# A minibinder for glutamyl-tRNA reductase, side chain by side chain

Our target is glutamyl-tRNA reductase from Verrucomicrobiota.

Here is its sequence: MAPIANSLYAAGISHETAGPEILGRFGMPQAACSFAESGILQIGGVSEALALSTCNRVEIYFSAASDGLADAVFESLYGADAEDFKKICSVKKNAEAISHLFAVASGLKSQMTGETEILGQVKAAYERARGLGHCGPTLNALFQKAIHCAKWVRTNTEIGRGKISVGSVCAELALRIFENISKAKILLMGSGEVGKLVADALYVRGASNMLVCSRTRANADALAEKIGCRSADFAAAKENIEKFDIVLCASLSREPLLKKADIEAACKKRGGRPVFLIDLAVPRNIEEDCGEIEDAFLYNLSDLSKIANENIAARKAEIEKARQAISTRANALAARLGLP

And here is the starting minibinder: GRKTPEERVEEAARLVVETFEYWVRLGIRAEAARQAIAELEAAGGDSDEAERRRQYEILLWTTVHAALLRMTQRARMRYPDLVDNLALERRLAA

Folding the sequences together gives this model.
């Protein structure tokens, strides 16, 4: 007997087609994801909904009676802005939606192929939506199998082992640019997981003058404890930014932490000594115009990702192994759910 | 605290020397990066994996070289008279 007539959809944008400004515009914190799901579920013919919003993507997974309901979903999410979202959005259906989520969860669609942060974010989004009753039989099966597939890729391929990351690349650059990394004064602004990866990579390679700050002091304290360094008051660290040779930003702030004027003032006090600004956040924590300052060297996530992905691209066989496993598992799930 | 005129002069001189030494070391490291790239470009990989790793290292060193070169060149453009002033001071002090 054929299953329910509803189809599965994945609709959204990602770093592949949208820059950090656009991802920041449409991105949602977790509470907003919950409200968006509730709103979408009021649409007749939509029975399940889950919003996944990260640094790299804003995606809605939903079960709906017809293709036309996607427009209603966009209106519910973004109102007047729905047409702008629709112009850049990709909509995948059934087996394609399954394959897409499996690839996302497995790290194949991240700016840093093989990053494991995305699996944790998928798990968290699923547990949130499931706990609120926003998932039904289709999304429960989808997300449970996506997590299982991602764990398999992590265990059975080099992609999931985390050998190449933004952290590794950033540390390799720092070691070659700075004569002695142990003497470099390093500030981490924010408590994001990518920032922790970079800080850990620098620490393992000899960086010993690190401070962490965050607008939420408890978050800075917790991260500093995990890394084995000290925390600092956010306002005090920002007021004394000129004392640091390397500033890493990894905050969930939707506004820049550092503006051009801040860095101009710091560079003046530094007497021409260069400062390295590493922006690991989306939306940006450091104004792009800071790169115009003569003594400031700005590297953003896109810059670091290009370097990291070059090494991962050389591992074509491992990427293909993961893609084959994803395709096989996605087709099996589509068949099990009676989706074409 | 308050600084004497002599302390201010000593601090300024120290800063000038430290800044010059820093820029010389930048130039040395920029040349080392250039040499690393040249050595990698001259080398061949024995396998597909070795060749891909070589290309990654070239990209990494190219990024480093560009940063170090920019830092060296901008420092010289920002303070063009520094070397000349130090050389003159050494000649007058002799």
């Amino acid at each position: 007997m054929a299953p329910i007539a509803n189809s599965l959809y994945a609709a959204g944008i990602s770093h592949e087609t949208a820059g950090p400004e656009i991802l920041g515009r449409f991105g949602m914190p977790q509470a907003a994801c919950s409200f968006a799901e509730s709103g979408i579920l009021q649409i007749g013919g939509v029975s399940e909904a889950l919003a996944l919003s990260t640094c790299n993507r804003v995606e809605i997974y939903f079960s709906a009676a017809s293709d036309g309901l996607a427009d209603a979903v966009f209106e519910s999410l973004y109102g007047a802005d729905a047409e702008d979202f629709k112009k850049i959005c990709s909509v995948k259906k059934n087996a394609e939606a399954i394959s897409h989520l499996f690839a996302v969860a497995s790290g194949l669609k991240s700016q840093m192929t093989g990053e494991t942060e995305i699996l944790g974010q998928v798990k968290a989004a699923y547990e949130r939506a499931r706990g609120l009753g926003h998932c039904g039989p289709t999304l429960n099966a989808l997300f449970q199998k996506a997590i299982h597939c991602a764990k398999w890729v992590r265990t059975n391929t080099e992609i999931g082992r985390g050998k190449i990351s933004v952290g590794s690349v950033c540390a390799e650059l720092a070691l070659r640019i700075f004569e002695n990394i142990s003497k470099a004064k390093i500030l981490l602004m924010g408590s994001g997981e990518v920032g922790k990866l970079v800080a850990d990579a620098l620490y393992v390679r000899g960086a010993s003058n690190m401070l962490v700050c965050s607008r939420t002091r408890a978050n800075a304290d917790a991260l500093a404890e995990k890394i084995g360094c000290r925390s600092a008051d956010f306002a005090a660290a920002k007021e004394n930014i000129e004392k640091f040779d390397i500033v890493l930003c990894a905050s969930l702030s939707r506004e820049p932490l550092l503006k051009k004027a801040d860095i101009e003032a710091a560079c003046k006090k530094r007497g021409g000594r260069p400062v390295f600004l590493i922006d690991l956040a989306v939306p940006r924590n450091i104004e792009e115009d800071c790169g115009e300052i003569e003594d400031a060297f700005l590297y953003n996530l896109s810059d670091l990702s290009k370097i990291a992905n070059e090494n991962i691209a050389a591992r074509k066989a491992e990427i293909e192994k993961a893609r084959q496993a994803i395709s096989t598992r996605a087709n099996a799930l589509a068949a099990r759910l009676g989706l074409p | 605290g308050r600084k004497t005129p002599e302390e201010r002069v000593e601090e300024a001189a120290r800063l000038v020397v430290e800044t010059f030494e820093y820029w010389v070391r930048l130039g040395i490291r920029a040349e080392a990066a250039r040499q690393a790239i040249a050595e990698l470009e001259a080398a061949g990989g024995d396998s597909d994996e070795a060749e891909r790793r070589r290309q990654y290292e070239i990209l990494l060193w190219t990024t480093v070289h560009a940063a170090l070169l920019r830092m060296t060149q901008r420092a010289r453009m920002r303070y063009p008279d520094l070397v000349d002033n130090l050389a003159l001071e050494r000649r007058l002090a002799a």

Nothing here is measured: every structure and every effect on binding comes from a computational prediction.

## The helix faces near target R176 and P274

We begin with V64→I, in the binder's second helix. Predicted affinity is lower than for the starting design. V64 rests against target R176 and I177, and isoleucine keeps both while also reaching target L173. Elsewhere, binder W23 comes to lie against target P274. So we add contacts and still lose ground. Perhaps the extra carbon crowds a snug site, but the contacts themselves don't explain it. The starting sequence remains our working design.

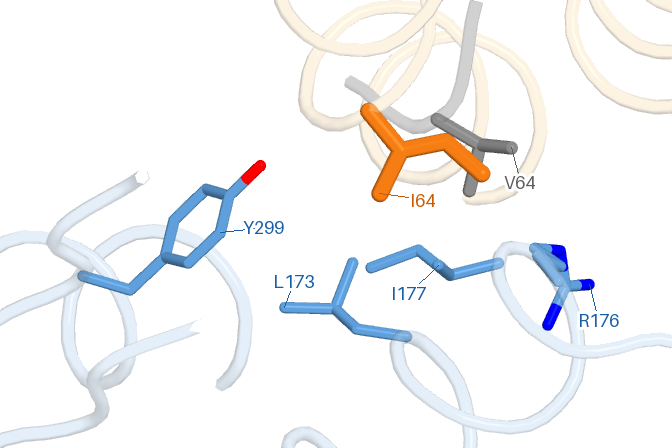
V64→I, with the old side chain in gray, the new one in orange, and target L173, R176, I177 and Y299 in blue. Only one of the repeated predictions is pictured each time, with dashes for its possible hydrogen bonds; some don't hold up in repeat predictions, and the text doesn't count them.

Now cross to helix 1 for Y22→E. Computed binding goes down sharply. Y22 lies against target P274, and aromatic rings generally make good partners for the ring of proline. Glutamate replaces that flat surface with a negative charge, in the neighbourhood of target E179. Either change could be responsible, but this variant has no reliable predicted placement on the target, so we can't inspect its contacts. We keep the tyrosine.

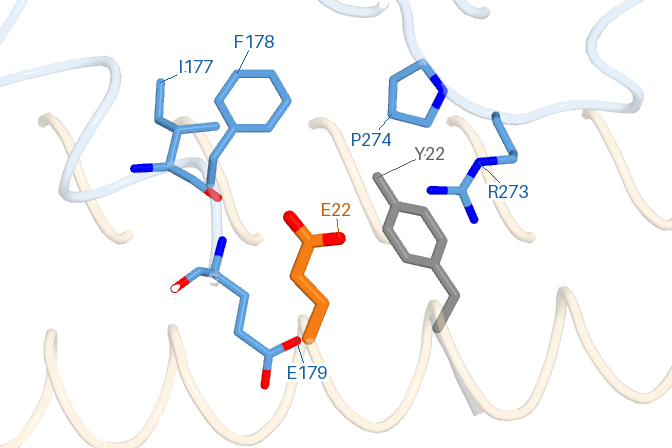
Y22→E laid onto the working design's pose, near target I177, F178, E179, R273 and P274.

Back on helix 2, the next design carries W61→Q, which is predicted to diminish binding greatly. W61 leans on target R176, and tryptophan's broad, electron-rich ring is well suited to an arginine. Glutamine is smaller and more polar, and with it the model cannot settle on a bound arrangement. The likely cost is the lost ring surface, and W61 stays.

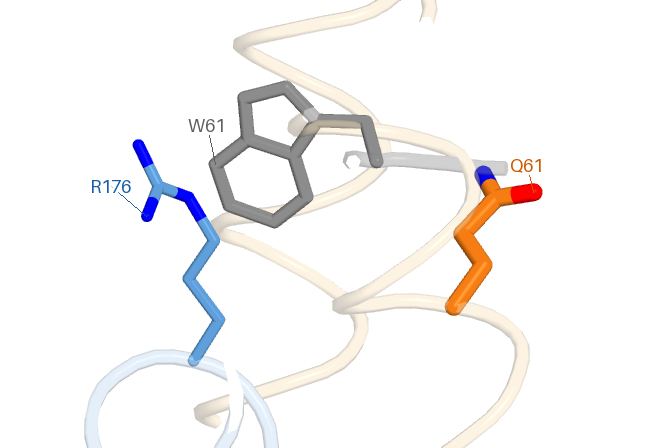
W61→Q overlaid on the working design, beside target R176.

## Helix 2 and the target's acidic loop, R176 and A314

Move toward the far end of helix 2 and consider R78→F. Predicted affinity falls steeply. R78 forms salt bridges with E294 and D295 in a target loop. Phenylalanine has no charge to offer those acids, which plausibly explains why the predicted complex becomes uncertain. We leave the arginine in place.

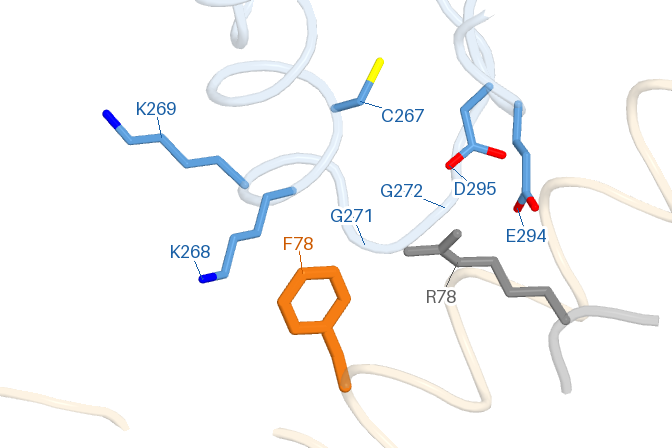
R78→F superimposed on the working design, with target residues including G271, G272, E294 and D295.

What about W61→E? Here predicted affinity is much lower. You might expect a glutamate to pair with target R176, the residue that tryptophan lies against, but no dependable complex emerges. Notice that binder E57 already makes a salt bridge with that arginine. Another acid may add little while giving up the ring, so the working design is unchanged.

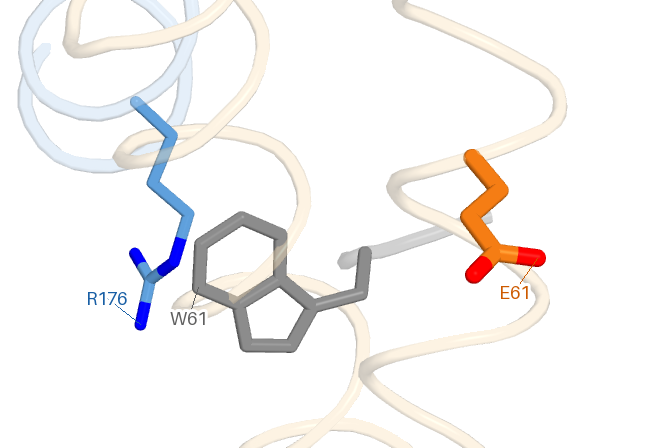
W61→E placed on the working design's pose, next to target R176.

Earlier in helix 2, we have R52→L, and computed binding goes down a long way. R52 touches target A314, whose side chain is just a methyl group. Leucine sounds like a reasonable partner for that, yet the binder's position can no longer be predicted with confidence. The old contact doesn't tell us why. This edit is set aside.

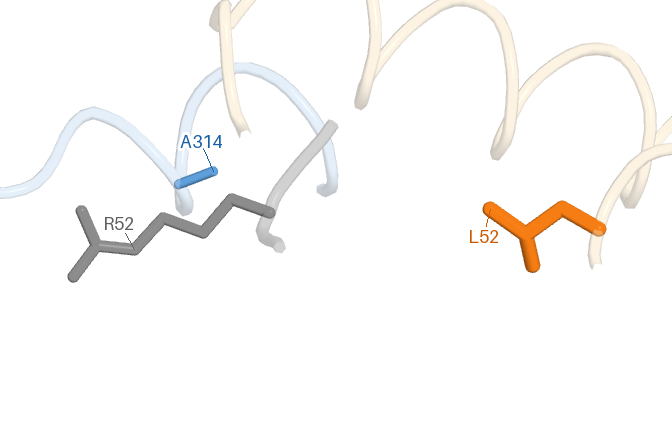
R52→L overlaid on the working design, with target A314.

The next design has W61→D. This edit is predicted to diminish binding severely. Aspartate carries glutamate's charge on a shorter side chain, with even less surface to put against target R176, and it too leaves the docking unresolved. Since neutral glutamine also fares badly, the missing tryptophan is a better common explanation than the added charge. We retain W61.

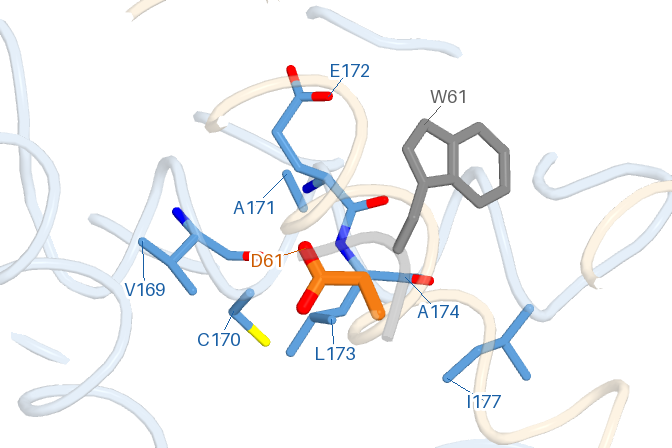
W61→D laid onto the working design's pose, with target residues including V169, E172, L173 and I177.

Now take R52→I. Predicted affinity is far lower than for the working design. Where arginine meets target A314, isoleucine gives us no trustworthy interface to examine. Like leucine, it is branched and shorter than arginine, so reach or shape may be the difficulty. We continue with the starting sequence.

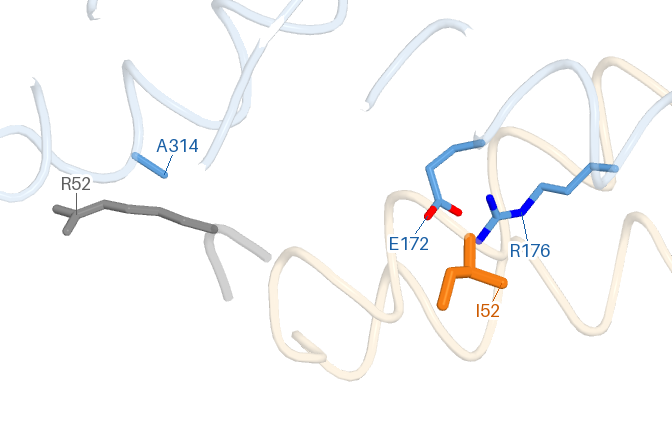
R52→I superimposed on the working design, with target E172, R176 and A314.

## Helix 2 along the target's helices and strands

Our next edit is L68→H, also on helix 2, and predicted affinity falls a great deal. L68 only grazes target R176 and I177, yet histidine leaves the model unsure where the binder sits. Such light contact hardly accounts for so large an effect. One possibility is that leucine supports the binder's own fold, where a polar ring fits poorly. Leucine stays.

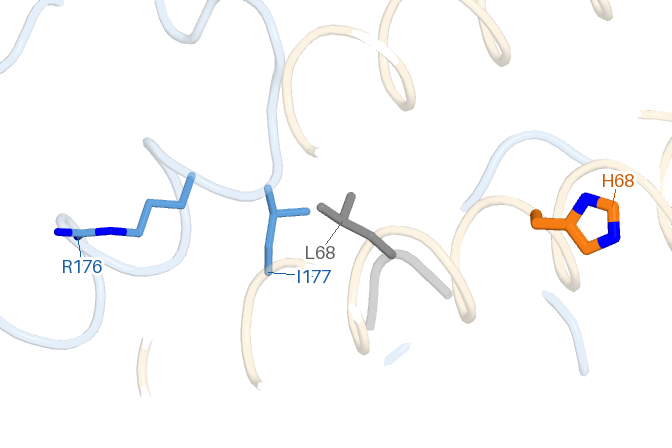
L68→H placed on the working design's pose, near target R176 and I177.

With Y56→I, further back along the same helix, computed binding goes down markedly. Y56 lies across target I307 and N311, about a helical turn apart. Isoleucine is hydrophobic, but it is shorter and has no flat ring, so it probably cannot cover the same stretch. The variant yields no convincing bound structure, and we keep Y56.

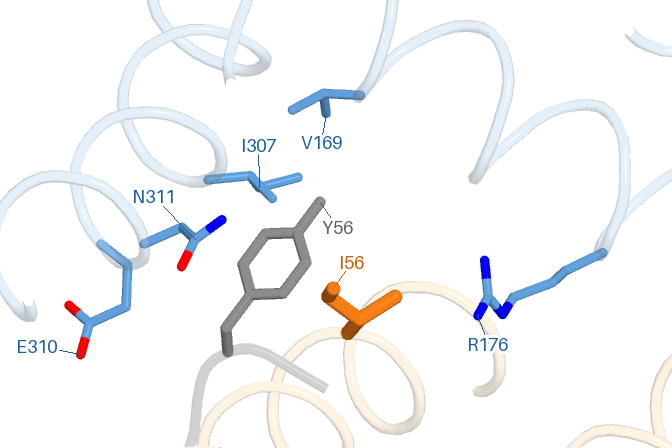
Y56→I overlaid on the working design, among target V169, R176, I307, E310 and N311.

Then comes R70→I, in the later part of helix 2. Predicted affinity is much lower. R70 donates a hydrogen bond to the backbone of target A296 and rests against F297, both in a strand. An isoleucine side chain might offer some packing, but it cannot make that hydrogen bond. This is a likely reason for the loss, although the new geometry is too uncertain to check. R70 remains.

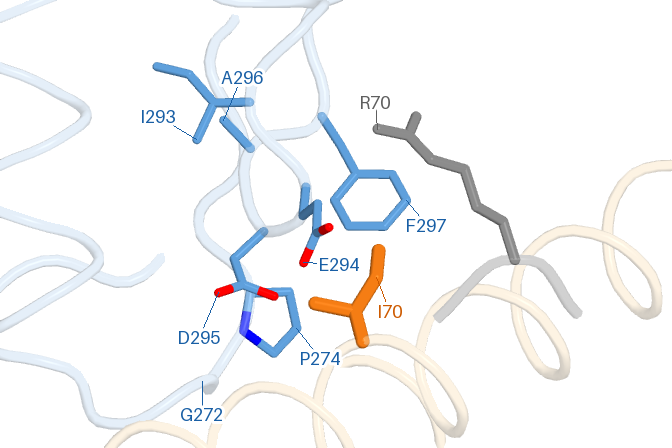
R70→I laid onto the working design's pose, with target residues including I293, E294, A296 and F297.

## The early turns of helix 2

Consider R52→M. Predicted affinity rises substantially. Methionine touches target A314, just as arginine does, and far along the helix, binder R78 gains a contact with target G272.

Why should this differ from leucine and isoleucine? All three remove the charge, so that alone cannot be the answer. Methionine, like arginine, has a long, flexible chain without an early branch, and it may keep the necessary reach while giving the alanine a less polar neighbour. That is an inference, since the local contact is unchanged. The M52 variant becomes our working design.

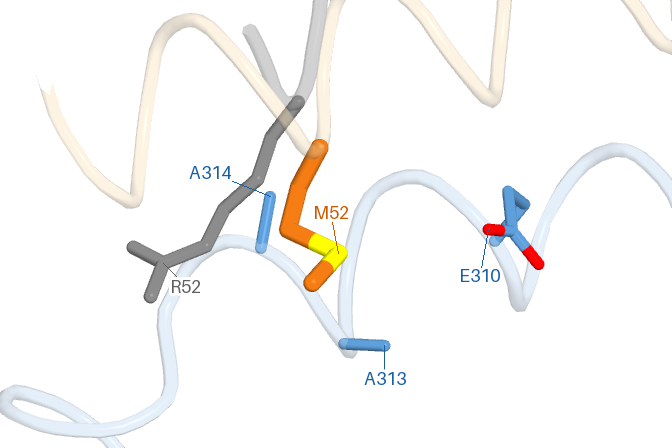
R52→M, with target E310, A313 and A314.

On this background, the next design carries W61→E. Computed binding goes down heavily relative to the new working design. Tryptophan still lies against target R176 before the edit, and with glutamate the model again finds no placement it can trust. Whatever M52 contributes, it apparently cannot make up for losing the ring. We carry M52 and W61 forward.

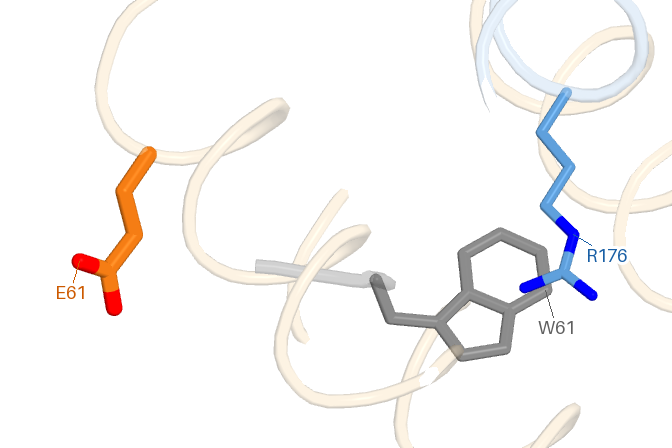
W61→E superimposed on the M52 working design, beside target R176.

Now look at L59→K, on the same helix. It is predicted to boost binding, though less dramatically than R52→M. L59 sits against target I307. Lysine preserves that contact and adds a hydrogen bond to the backbone of target K306. Its carbon chain can plausibly stand in for leucine, while its amino tip supplies a donor that leucine lacks. Nearby, binder Y56 gains target V169 and lets go of target N311, so some of the benefit may come from that adjustment. K59 joins the working design.

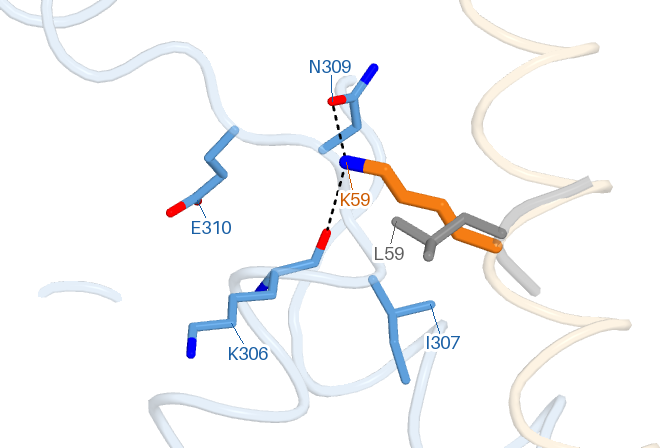
L59→K, with target K306, I307, N309 and E310.

## The interface as a whole

The best design of the series combines R52→M and L59→K. Its predicted affinity is far higher than that of the start, and its interface is modelled with confidence.

Here is its sequence: GRKTPEERVEEAARLVVETFEYWVRLGIRAEAARQAIAELEAAGGDSDEAEMRRQYEIKLWTTVHAALLRMTQRARMRYPDLVDNLALERRLAA

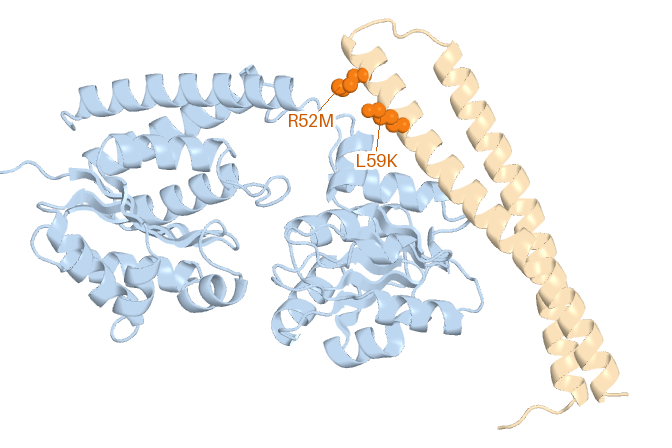
The whole complex, with the target in pale blue, the binder in pale orange, and the side chains from R52→M and L59→K as orange spheres.

So what does this target want? The predictions favor a helix with a largely nonpolar centre. Binder L60, T63, V64, A67 and M71 cover a surface that includes target L173, I177, F297 and I307. Beside them, the predictions prefer large rings: W61 against target R176, and Y56 against target I164, V169 and I307.

Around that centre, they favor matched charges and hydrogen bonds to the target's backbone. Binder E57 pairs with target R176, binder R25 with target E179, and binder R74 with target E294 and D295. The binder's R29, K59, R70 and R78 all bond to target backbone. At binder position 52, flexible methionine does best among the residues tried.

The predictions argue against leucine or isoleucine at binder position 52, isoleucine at 56 or 64, smaller polar residues at 61, and the nonpolar replacements tried for R70 and R78. They also favor keeping binder Y22 and L68. Neither is among the main contacts of the best design, yet the edit tried at each is predicted to diminish binding greatly.